A nanobody against a Deinococcus PqqD family protein

The surface covered by this nanobody ran along an exposed strand of its target, a PqqD family protein from Deinococcus, with an acidic loop on one side and a partly hydrophobic helix on the other. Nothing was measured in a lab: the structures were computed, and each effect was judged from a model's assessment of the interface.

The target sequence was: MNQKYEVNPDVLVTDLDDELALLDPHTSRMYTLNAVGRAIWQALRVGGKREDQLVQVVTQEFDVAASQAQADIRTLLGDLDREGLVRRV

The starting nanobody, numbered sequentially along its chain, was: EVQLVESGGGLVQPGGSLRLSCAASGRIFSTHYMGWFRQAPGKGRELVASIRSSDGRTYYPDSVEGRFTISRDNAKRMVYLQMNSLRAEDTAVYYCAAIRPITDPDGDDYWGQGTQVTVSS

Backbone model:
């Protein structure tokens, strides 16, 4: 897919050691991301990314097959987009 | 039904101590992280302590590290925030919260009502 995603810049971010806490200040909703989700979020903070670019980030950092990484990234981006934490660009 | 109930706020002098308590229902108490947030007037909410339910690992931002301690009592389903060496800039409403993983898309936010902490001479 050619769709890019970037983080919503209003989201407040706190490290929880190897995980990440996100706070949407407009809704007061909070979420955690695990270590893989944290890596994806940090890559998106640098600039908008496609799914295939994020698969490369995940497979370089974690011992996971590309097909599994792609499925997990698609699910996470869907969750983040639904919650307004990322936006399509 | 009761979800999160904070207590223990009040007025304290600089350098003093307070202990905040949070009573949580069983499902909320087992949430991935429990945490304390604070909000000063005109400021956003910020995390000041968290504790991971699975292993009790804690986290503090630099602004409170060494002064604040989060703990949990599993038998009583309580979360505590011990605040020592309090400063005027710690004045805020303090909230107990349960922090859910992003993978729970239908989960509700769980915040207490907040308890006021005022540090003033």
């Amino acid at each position: 897919m050619n769709q890019k995603y970037e983080v919503n810049p209003d989201v407040l971010v706190t490290d929880l050691d190897d995980e990440l806490a996100l706070l949407d200040p407009h809704t007061s909703r909070m979420y955690t991301l695990n270590a893989v989700g944290r890596a994806i979020w940090q890559a998106l903070r640098v600039g908008g990314k496609r799914e295939d670019q994020l698969v490369q980030v995940v497979t370089q950092e974690f011992d996971v097959a590309a097909s599994q990484a792609q499925a997990d990234i698609r699910t996470l981006l869907g969750d983040l987009d639904r919650e307004g934490l990322v936006r399509r660009v | 039904e009761v979800q999160l109930v904070e207590s223990g706020g009040g007025l304290v002098q600089p350098g003093g101590s307070l202990r905040l308590s949070c009573a949580a229902s069983g499902r909320i108490f087992s949430t991935h992280y429990m945490g304390w947030f604070r909000q000063a007037p005109g400021k956003g909410r910020e995390l000041v302590a968290s504790i991971r339910s699975s292993d009790g690992r804690t986290y503090y931002p630099d602004s409170v590290e060494g002064r604040f301690t989060i703990s949990r009592d599993n038998a009583k389903r309580m979360v505590y925030l011990q605040m020592n060496s309090l400063r005027a800039e710690d004045t805020a409403v303090y909230y107990c919260a349960a922090i859910r993983p992003i993978t729970d898309p239908d989960g509700d936010d769980y915040w207490g009502q907040g308890t006021q902490v005022t540090v003033s001479s």

The target's strand included M30 to L33, its loop held D18 and E19, and its helix presented L76, D79 and L80. Each round tested a mutation on the baseline, the best design up to that point.

Round one changed R to N at position 52, in CDR2, for a large predicted loss. Arginine had only grazed the target's D18 and E19, yet with asparagine the model could not place the nanobody reliably. A long, positive side chain near that acidic loop may have mattered more than its light contact suggested.

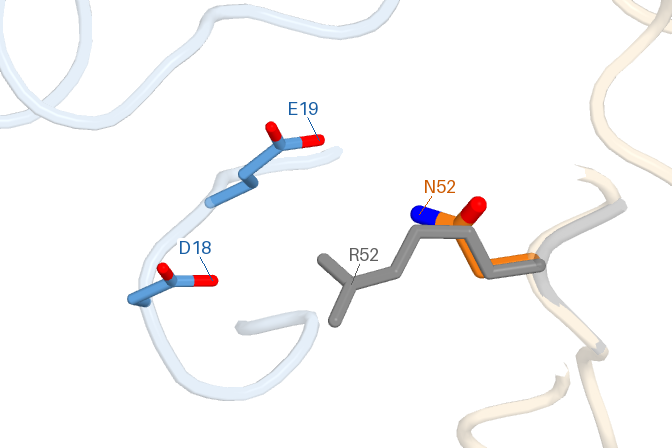
R to N at position 52, overlaid on the earlier pose near D18 and E19, with the old side chain gray, the new one orange and target residues blue. Dashes in these pictures mark polar contacts in a single prediction; the text counts only contacts that most of the models share.

Round two, D to S at position 109 in CDR3, gave a predicted gain and became the baseline. Aspartate had formed a salt bridge and a backbone hydrogen bond with the target's R29. Serine bonded to the backbone of M30 instead and touched both residues, while the binder's R100 no longer sat near the like-charged R29. A small polar group apparently suited this strand better.

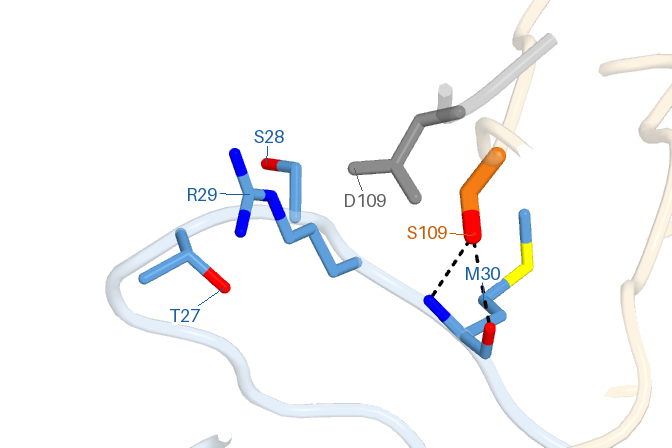
D to S at position 109, with target residues T27 to M30.

In round three, A to L at position 97 in CDR3 was predicted to weaken binding. Both residues touched the target's M30, but the pose shifted with leucine, suggesting too little room for it.

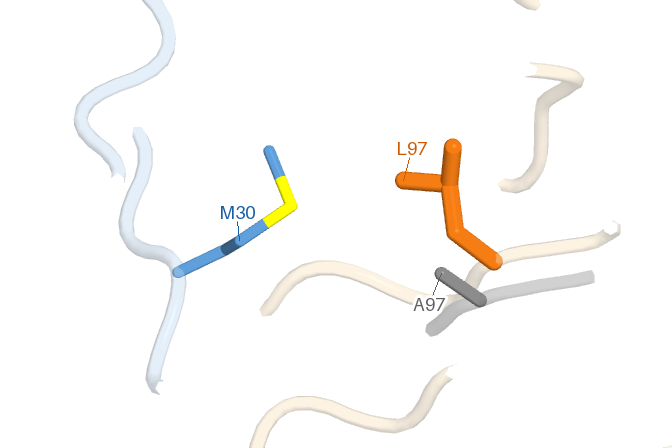
A to L at position 97, with the target's M30.

Round four changed I to K at position 102 in CDR3, and predicted binding fell sharply. Isoleucine had nestled among the target's Y31, L33, D79, L80 and E83, with a backbone hydrogen bond to T32. Lysine left no dependable pose, probably because the hydrophobic core of this site disfavored a charge despite the acids nearby.

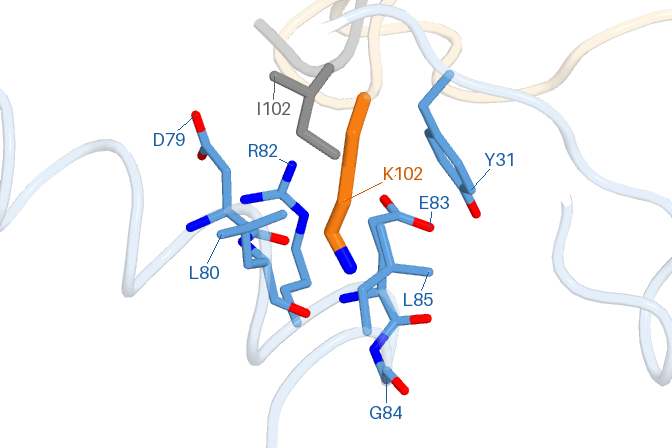
I to K at position 102, overlaid on the earlier pose near target residues including Y31, D79, L80 and E83.

With P to L at position 101, also in CDR3, round five was predicted to bind more tightly. Proline had just brushed the target's T32. Leucine made a backbone hydrogen bond to it and reached L33 and N34, so either its freer backbone or its larger side chain could have helped. It was carried forward alongside S109.

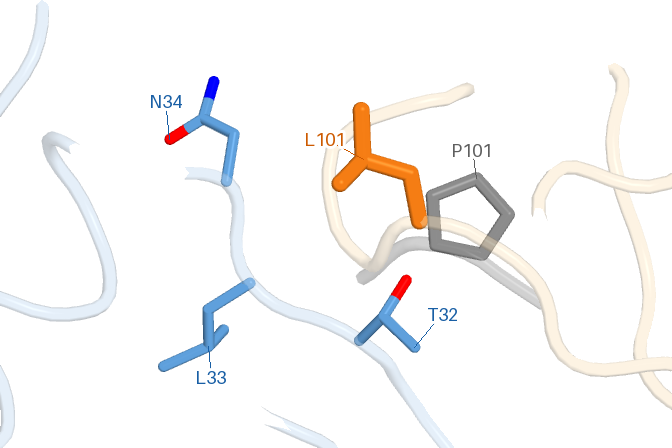
P to L at position 101, with the target's T32, L33 and N34.

Round six tried L to F at position 101 and brought a large predicted loss. The ring kept the backbone bond but contacted the target's E19, T32 and N34, giving up L33. The binder's R52 also lost a salt bridge it had by then formed with D18. The extra bulk may have disturbed the fit against the loop.

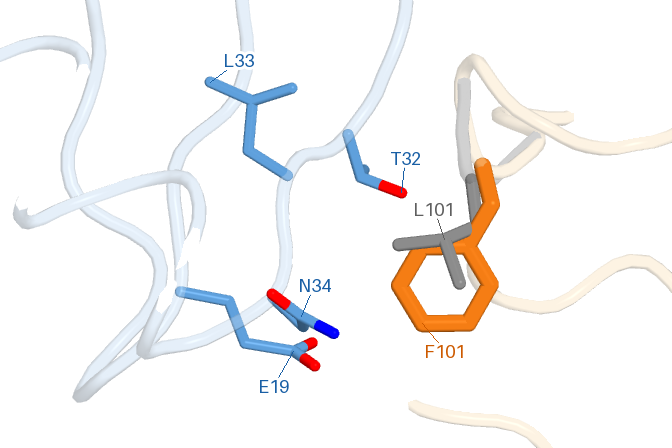
L to F at position 101, with the target's E19 and T32 to N34.

In round seven, I to T at position 99 in CDR3 was predicted to weaken binding greatly. Isoleucine had lain across the target's M30, Y31 and T32, and threonine left the model unsure of the pose. The strand probably needed that larger nonpolar cover.

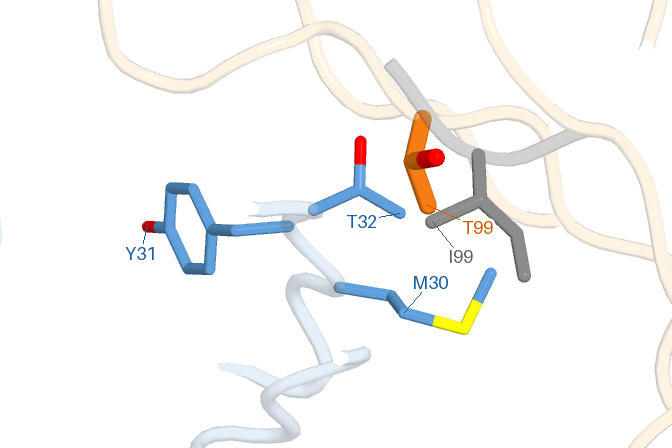
I to T at position 99, with the target's M30, Y31 and T32.

Round eight, Y to R at position 33 in CDR1, was predicted to strengthen binding. Tyrosine had touched the target's L16 and T32 and hydrogen-bonded to E19. Arginine kept L16 and made a salt bridge with E19, while the binder's H32 settled against E19 and T32. The charge pairing plausibly outweighed losses elsewhere, including the bridge from the binder's R57 to D17. R33 joined the baseline.

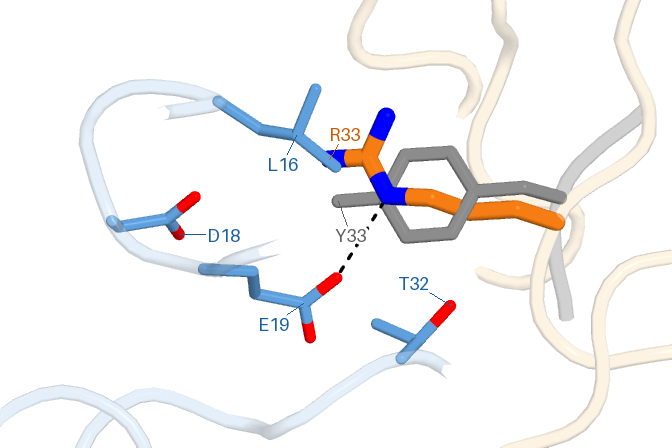
Y to R at position 33, with the target's L16, D18, E19 and T32.

A predicted loss followed L to D at position 101 in round nine. Where leucine had contacted the target's T32, L33 and N34, aspartate only skimmed T32, and the binder's H32 lost its hold on E19 and T32. A short, charged group seemed unable to fill the space.

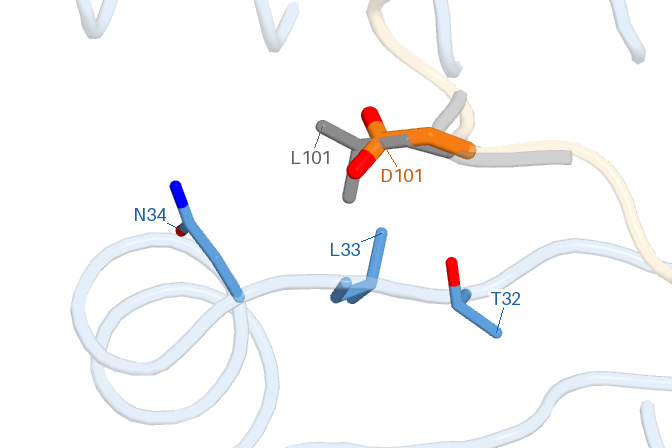
L to D at position 101, with the target's T32, L33 and N34.

Round ten changed Y to L at position 59 in CDR2 and was predicted to bind much more weakly. Tyrosine had rested on the target's T14 and L16, whereas leucine met L16 and D17. The binder's R57 switched its bridge from D18 to D17, and L101 lost touch with L33. These shifts did not clearly explain so large a drop.

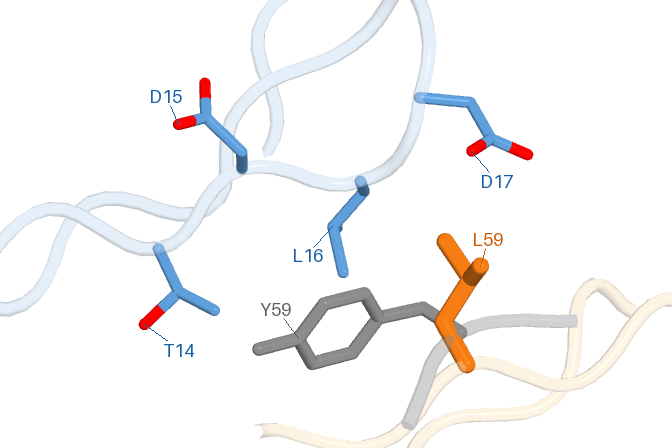
Y to L at position 59, with target residues T14 to D17.

Round eleven, I to T at position 102, produced a large predicted loss. Threonine kept the backbone bond and the contacts with the target's Y31, L33 and L80, but lost D79. A new bridge from the binder's R100 to E83 did not make up the difference. As with lysine, the likely problem was polarity in a site suited to hydrophobic bulk.

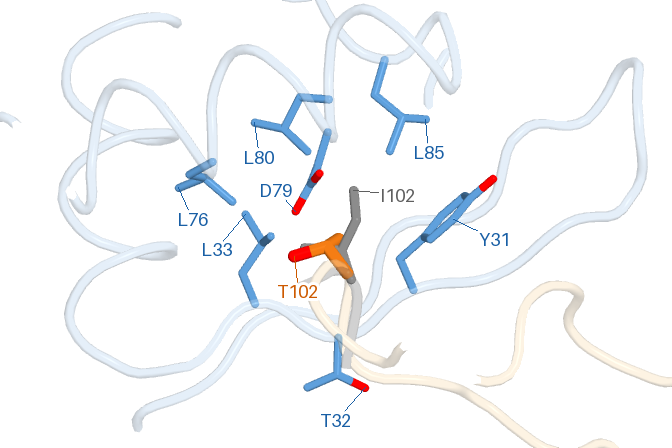
I to T at position 102, with target residues including Y31, L33, D79 and L80.

In round twelve, L to N at position 101 was predicted to bind more weakly. Asparagine gave up the target's L33 and made only glancing contact with T32 and N34, and the binder's H32 again lost its contacts. Since this neutral residue fared like aspartate, the missing leucine packing seemed a better explanation than charge.

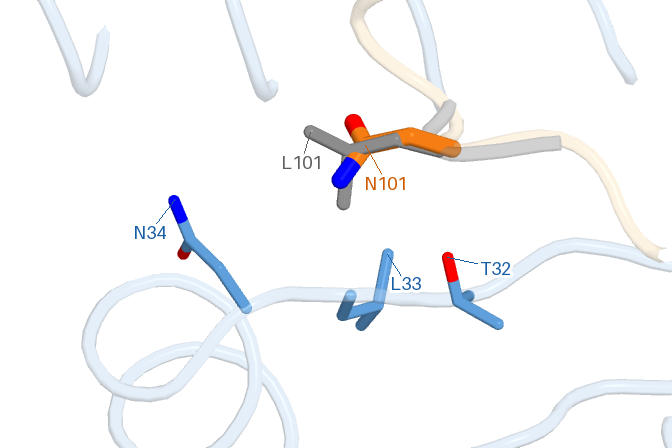
L to N at position 101, with the target's T32, L33 and N34.

Round thirteen, Y to N at position 59, left predicted binding about the same, and tyrosine stayed. Asparagine kept the target's L16, lost T14 and hydrogen-bonded to D17, while the binder's R57 lost its bridge to D18. The new bond, which leucine could not offer, may have compensated.

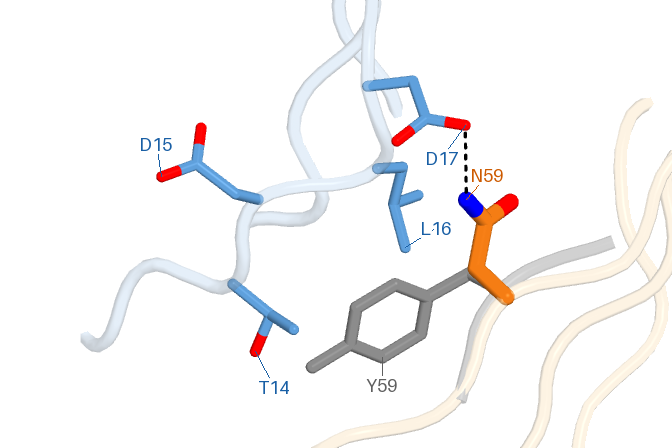
Y to N at position 59, with target residues T14 to D17.

Y to F at position 59, in round fourteen, made no real difference to the prediction and was not kept. The ring still covered the target's T14 and L16 and added D15, so the hydroxyl appeared dispensable.

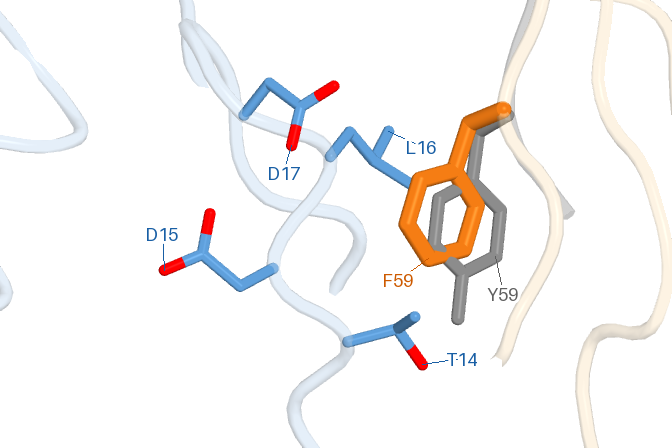
Y to F at position 59, with target residues T14 to D17.

Round fifteen changed H to K at position 32 in CDR1, at a heavy cost to predicted binding. Histidine had hydrogen-bonded to the target's E19 and fitted against both E19 and T32. Lysine found no lasting contact, which suggested that positive charge could not substitute for the ring's fit.

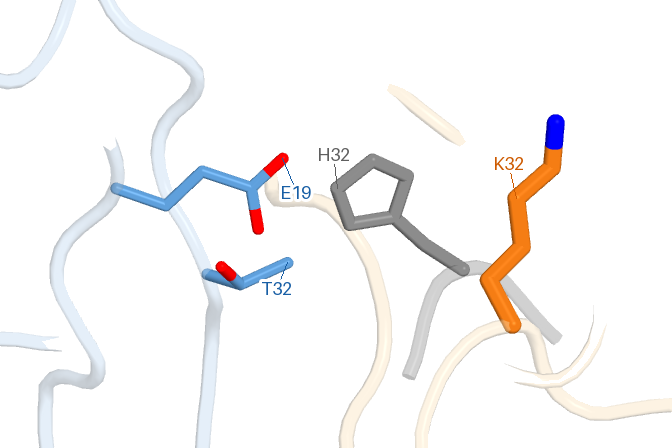
H to K at position 32, with the target's E19 and T32.

In round sixteen, R to Y at position 52 led to a large predicted loss. Arginine had been bridging to the target's D18 and E19, which tyrosine scarcely reached. The pose shifted, and the binder's R57 lost D18 too. Together with the asparagine result, this pointed to arginine's charge and reach as an anchor.

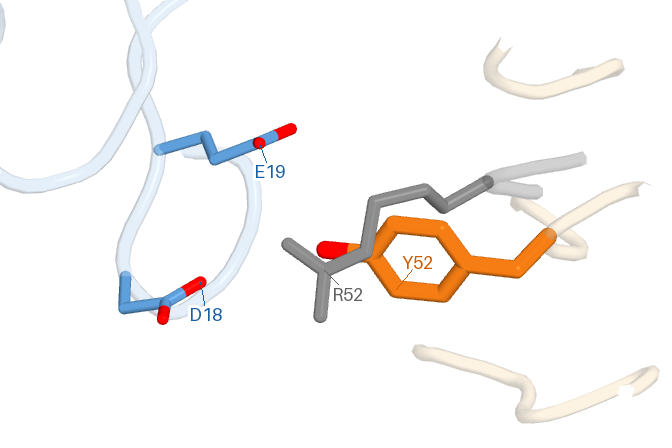
R to Y at position 52, with the target's D18 and E19.

The best design therefore carried D to S at position 109, P to L at position 101 and Y to R at position 33. It was predicted to bind far more tightly than the start, with a confidently modelled interface.

Its sequence was: EVQLVESGGGLVQPGGSLRLSCAASGRIFSTHRMGWFRQAPGKGRELVASIRSSDGRTYYPDSVEGRFTISRDNAKRMVYLQMNSLRAEDTAVYYCAAIRLITDPDGDSYWGQGTQVTVSS

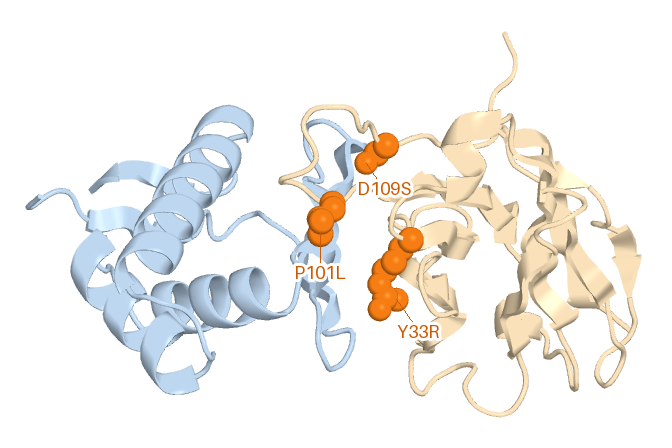
The final complex, with the target pale blue, the binder pale orange and the side chains that differ from the start as orange spheres.

At the target's acidic loop, the predictions favored arginines at binder positions 33 and 52, with histidine at 32 and an untested R57 also pairing with D18. Along the strand and helix, they favored isoleucine at 99 and 102 and leucine at 101, with CDR3 hydrogen-bonded through its backbone to the target's T32. Around the target's M30, also touched by framework residues F37 and W111, they preferred small side chains: alanine at 97 and serine at 109. Position 59 accepted tyrosine, phenylalanine or asparagine, but not leucine. They argued against polar replacements at 99, 101 and 102, extra bulk at 97 or 101, giving up R52, and placing lysine at 32 or 102 merely because an acid lay nearby.